Editing a nanobody against a bacterial nucleotidyltransferase domain

The starting design is a 116-residue nanobody that sits across a helix and the neighbouring strand of a bacterial polymerase beta nucleotidyltransferase domain-containing protein. None of these binders has been made or tested; all structures and binding effects are computed.

Target: MVCYEGSREGSLMREDIPEGQDEVIEMFLDRISPLRGEIEQIYLFGSRSRGDWRPDSDYDLLIVLKRKDGRIVDGLYDGVMDVLLSTGRLISLKIFTRSEFDRLRSIPTPFMQNLMREGIKIG

Starting nanobody: QLQLVESGGGLVQAGGSLRLSCTASGSAYIMGWFRQGPGKEREFVAVISISKDAKYYVDSVKGRFTISRDNAKNTLYLQMNSLKSEDTAVYYCAAIAADPYGDLYWGKGTRVTVSS

Here is the predicted structure of the unmutated complex.
Amino acid sequence: MVCYEGSREGSLMREDIPEGQDEVIEMFLDRISPLRGEIEQIYLFGSRSRGDWRPDSDYDLLIVLKRKDGRIVDGLYDGVMDVLLSTGRLISLKIFTRSEFDRLRSIPTPFMQNLMREGIKIG
Amino acid sequence: QLQLVESGGGLVQAGGSLRLSCTASGSAYIMGWFRQGPGKEREFVAVISISKDAKYYVDSVKGRFTISRDNAKNTLYLQMNSLKSEDTAVYYCAAIAADPYGDLYWGKGTRVTVSS
């Protein structure tokens, strides 16, 4: 009997862009690497996560930080600027602390429902 | 919610000048101008990092375009001098809001046509 519903290969995969295949994401992650100790999670969402992007589509990233202060936020936007100048692509960031993100997850907004459905963890 | 209202586009002869304006309803981390020419992808033109008070330009406009901001009016400007036919595009104001969600907002665009 051929297994059909018990196959692990049949599970839903939310990843449309593997981490190693998108140069814009790779460059951003490299440029923000000094901040990795402050970052708990990074999600890709929006058209780039759904696979319905156009060549000029923005990248939408959500970043969960352990703490949020001006130096950390400035460093993240330095990465955004470096990527923009190098590739011409704009990355839009949503930046939350863990507590802010957990609070948002407890509220059934359209944004959170879409993130939970479509978001791809990339860091 | 950040709102962006653009003005200043129009028809101008090559070598001429225009000044674009974009009034924002709130604070931003980054503001800038992007453009989309006929049959082309949208490209960045000029950006201000608010926190660093630093300005960046695409190479093709360096020396001809100047981005600036009037804090009292919460207005972003793009002074475009020595215009070329290649500058013909719809120009969009963009901003990353300085709020907990950091949303990216776009204006509706203003058309610039450079005739020879």

Numbering is sequential along each chain, not by an antibody scheme. Binder Y29, I30, F44, V47, Y56 and I96 cover the target helix at V73, Y77, M81, L84 and L85, while binder F34, L104 and W106 gather around target L90 on the strand. Salt bridges include binder K52 with target D78 and binder D103 with target K94. This design is the first incumbent, the best so far, on which edits are made and against which they are judged.

The first design carries Y101T/D103K, and predicted affinity falls. In the incumbent, binder Y101 rests against target F96 and L104. Shrinking that ring while reversing the charge facing target K94 could harm both contacts, but the edited binder has no reliable modelled placement to confirm this.

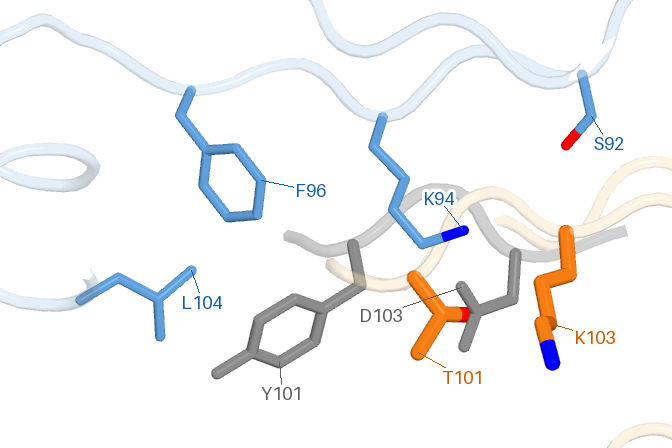
Y101T/D103K near target K94, F96 and L104, with old side chains gray, new ones orange and target residues blue. The close-ups each come from a single predicted structure, whose polar contacts are dashed; the discussion ignores those that don't recur across predictions.

G102T is predicted to be neutral. The glycine only grazes the target, whereas threonine hydrogen-bonds to target Y77 and the backbone of L93. The added contacts bring no clear gain, and the incumbent stays.

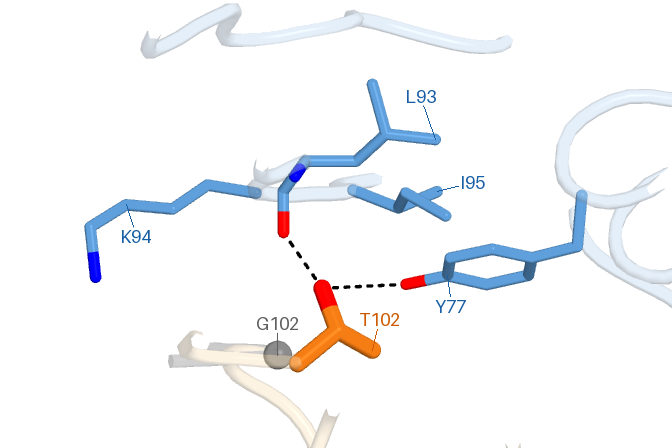
G102T with target Y77, L93, K94 and I95.

K55T leaves predicted affinity essentially unchanged. Neither side chain makes lasting contact with the target, and the edit is not kept.

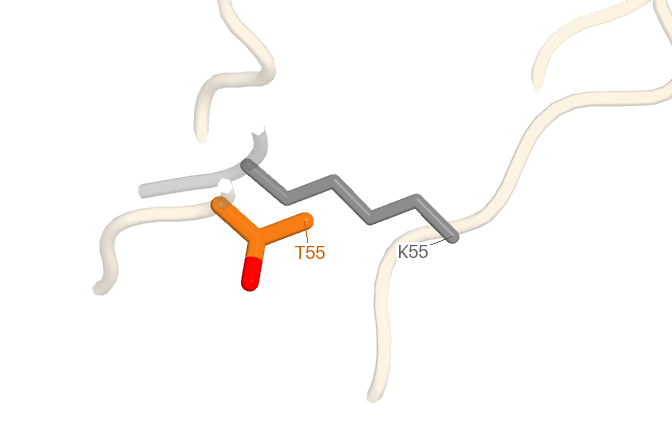
K55T, with no target residue near enough to draw.

With S49R, predicted affinity rises. Serine has no stable partner, but arginine forms salt bridges with target D74 and D78, hydrogen-bonds to the D74 backbone and lies against Y77 and M81. A long side chain with a positive tip seems well suited to acids one helical turn apart beside a nonpolar patch. This design becomes the incumbent.

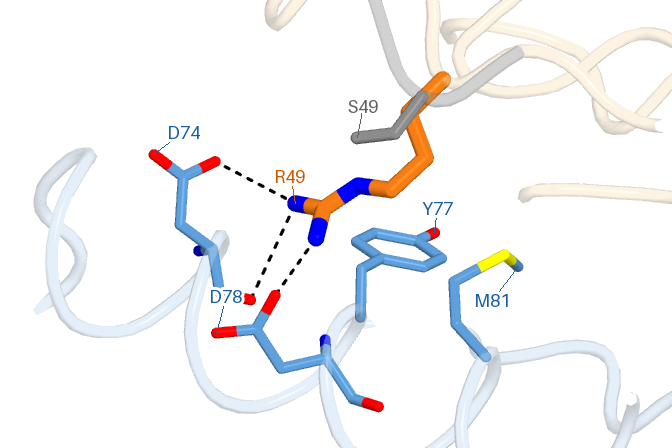
S49R with target D74, Y77, D78 and M81.

R49S/A54S is predicted to be deleterious. The arginine's contacts vanish, while binder position 54 stays out of the interface in either form, so the reversion is the likely cause.

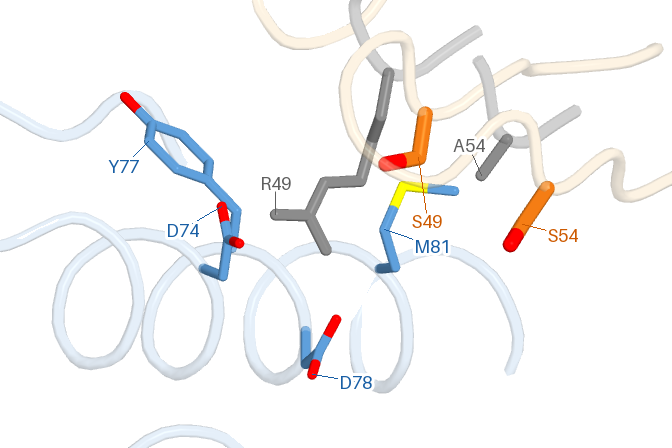
R49S/A54S with target D74, Y77, D78 and M81.

The pair K55T/L104V is predicted to be tolerated, without clear gain. Valine keeps leucine's contact with target L90 and also meets S92, while binder position 55 still has no partner. Binder K52 adds a salt bridge to target D74, but the incumbent stands.

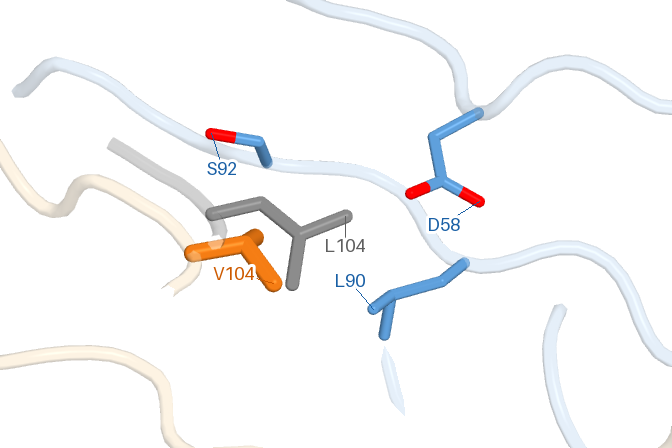
L104V with target D58, L90 and S92.

With I96Y/P100R, predicted affinity increases sharply. Where isoleucine only brushes target Y77 and I91, tyrosine fits against both and V80, and hydrogen-bonds to the I91 backbone. Arginine replaces a scarcely engaged proline and bonds through its backbone to target K68, though it lies near the like charge of target R103. Binder S51 also gains a hydrogen bond to target D74. Better filling between helix and strand is a plausible reason, but neither edit is tried alone. Both enter the new incumbent.

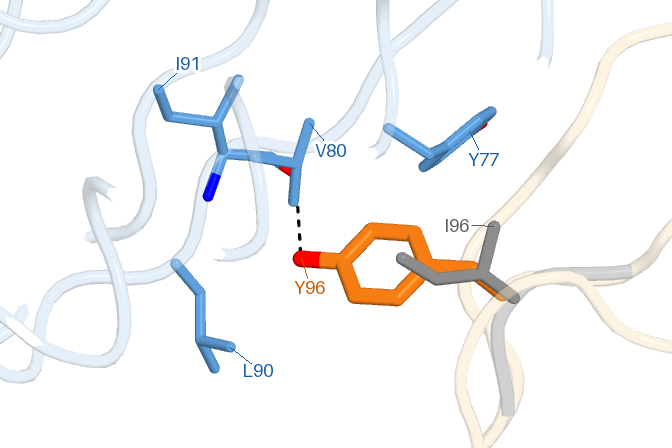
I96Y with target Y77, V80, L90 and I91, the old binder overlaid on the new pose.

Y29I/Y101F is predicted to be damaging. Isoleucine retains target Y77 but loses V73, while phenylalanine still meets target F96. Reduced coverage of the helix may be responsible, although the missing hydroxyl at binder position 101 could also matter.

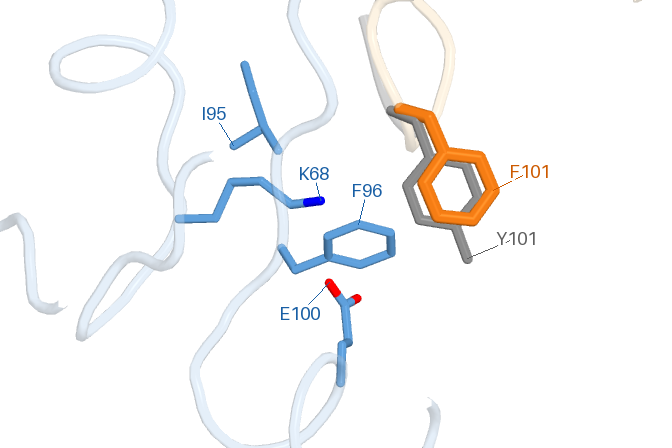
Y101F with target K68, I95, F96 and E100.

Y96D decreases predicted affinity. Aspartate hydrogen-bonds to target Y77, S92 and the L93 backbone, but gives up the ring's packing against Y77, V80 and I91. Those bonds probably cannot repay the lost packing and the cost of drawing a charge out of water.

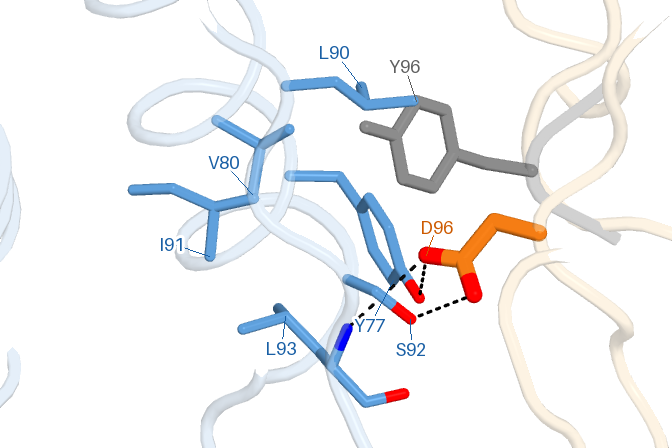
Y96D with target Y77, V80, I91, S92 and L93.

For I30Y/R49N, predicted affinity falls steeply. Tyrosine preserves isoleucine's contacts with target Y77 and M81 and adds a hydrogen bond to D78. Asparagine hardly reaches D78, so the arginine's salt bridges and packing disappear, and binder S51 loses its bond to target D74. These losses probably dominate, though the bulkier residue at binder position 30 may contribute.

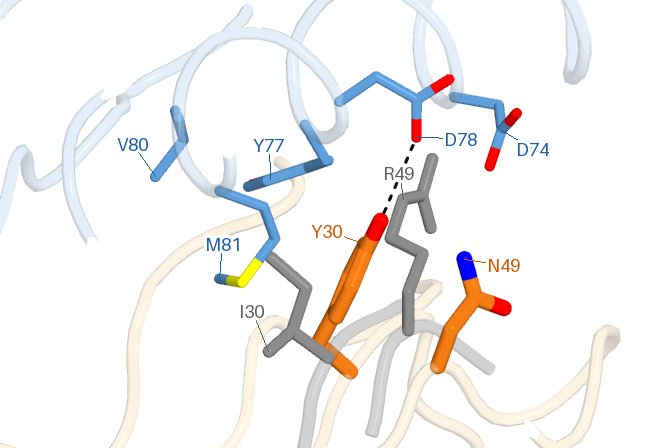
I30Y/R49N with target D74, Y77, D78 and M81.

R49P/Y101F is predicted to be strongly deleterious. Of the arginine's target partners, proline keeps only M81, and binder S51 again loses target D74. Phenylalanine maintains contact with target F96. This points toward binder position 49, where proline removes the charge and may strain the backbone.

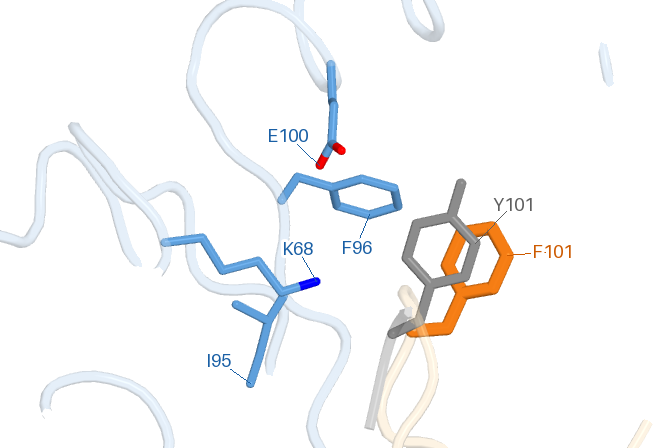
Y101F beside target K68, I95, F96 and E100.

R100E is predicted to be neutral. The backbone bond to target K68 survives, and one like-charge neighbour, target R103, is exchanged for another, target E100. With both signs nearby, this spot appears to prefer neither. The incumbent keeps arginine.

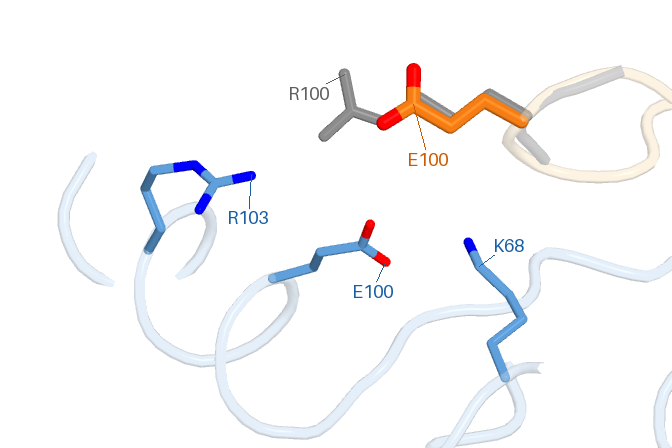
Binder edit R100E with target K68, E100 and R103.

With R49Y, predicted affinity decreases. Tyrosine still lies against target Y77 and M81 and hydrogen-bonds to D78 and the D74 backbone, but it forms no salt bridges. Since so much else is preserved, the positive charge itself seems to matter.

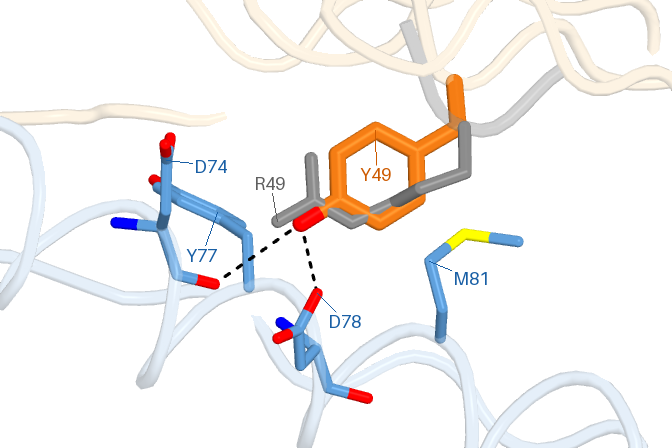
R49Y with target D74, Y77, D78 and M81.

Y96L is predicted to be tolerated, on a par with the incumbent. Leucine keeps target Y77 but loses V80 and I91, including the backbone bond. Meanwhile binder I30, A98 and L104 pick up target V80, Y77 and L90, respectively. Set beside Y96D, this suggests that nonpolar bulk matters more than tyrosine's hydrogen bond, with neighbours able to compensate. Tyrosine stays.

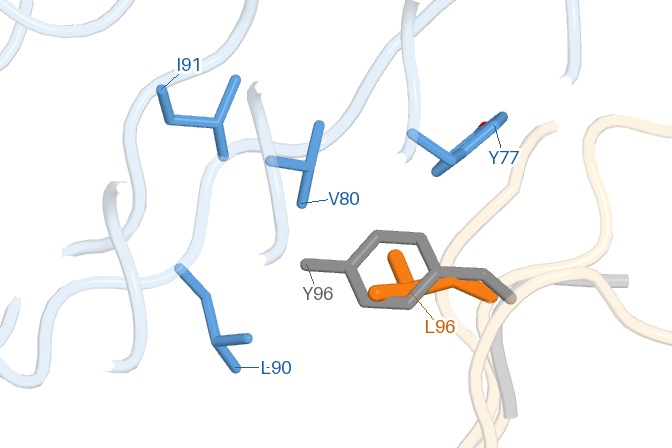
Y96L with target Y77, V80, L90 and I91.

I48N/L104G brings a large fall in predicted affinity. In the incumbent, isoleucine merely skims target M81, and leucine skims target D58, L90 and S92; neither replacement holds a contact. Such small losses explain little, even with binder Y96 shifting off target V80. The two hydrophobic residues may instead support the nanobody's own structure.

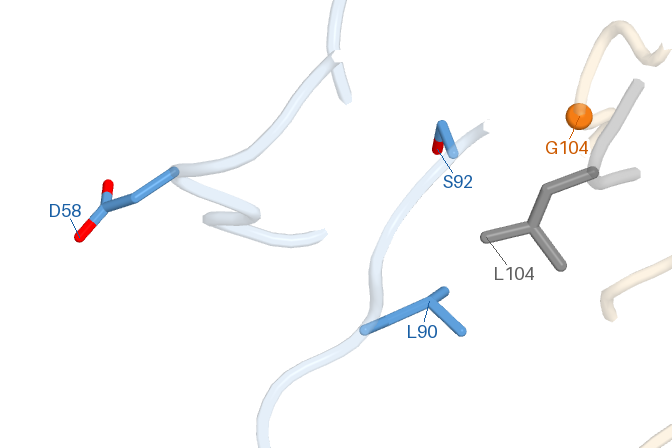
L104G with target D58, L90 and S92.

D99E/G102N is predicted to be beneficial. Neither acid at binder position 99 engages the target steadily, and asparagine trades glycine's backbone bond to target Y77 for a light touch on S92 and K94. Elsewhere, binder I30, A98 and R100 gain packing against target V80, Y77 and F96, respectively, while the bond to target K68 and the salt bridge to target K94 are lost. The benefit may come from the loop settling differently, and cannot be assigned to either edit. Both are kept.

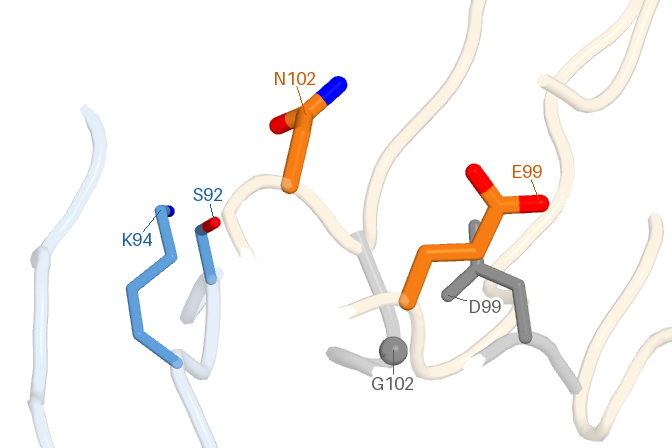
D99E/G102N with target S92 and K94, the old binder overlaid on the new pose.

The best design overall is S49R/I96Y/D99E/P100R/G102N, with a confidently modelled interface and predicted affinity far above that of the start.

Final nanobody: QLQLVESGGGLVQAGGSLRLSCTASGSAYIMGWFRQGPGKEREFVAVIRISKDAKYYVDSVKGRFTISRDNAKNTLYLQMNSLKSEDTAVYYCAAYAAERYNDLYWGKGTRVTVSS

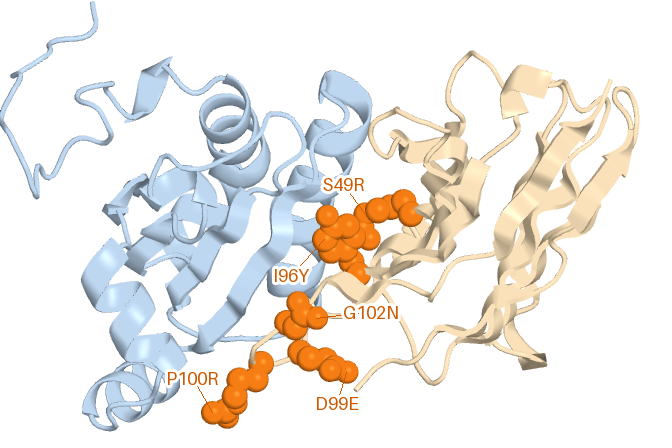
The final complex, with the target pale blue, the binder pale orange and side chains that differ from the start as orange spheres.

The predictions favor broad hydrophobic and aromatic coverage of the target helix, supplied by binder Y29, I30, F44, V47 and Y56, with F34, L104 and W106 around target L90. The clearest preference is for arginine at binder position 49, bridging target D74 and D78 while lying against Y77 and M81. Binder position 96 favors a bulky, uncharged residue such as tyrosine or leucine. In the final model, binder Y101 offers a ring to target F96, L104 and F111, and binder D103 hydrogen-bonds to target Y77, S92 and the L93 backbone, though neither position is varied alone. Binder positions 55 and 100 accept the single edits tried.

The predictions argue against removing the charge at binder position 49 or placing aspartate at 96. On the weaker evidence of paired edits, they also discourage shrinking binder Y29 or Y101, reversing the charge of D103, or stripping the hydrophobic side chains from I48 and L104. Extra hydrogen bonds alone are no assurance of higher predicted affinity against this target.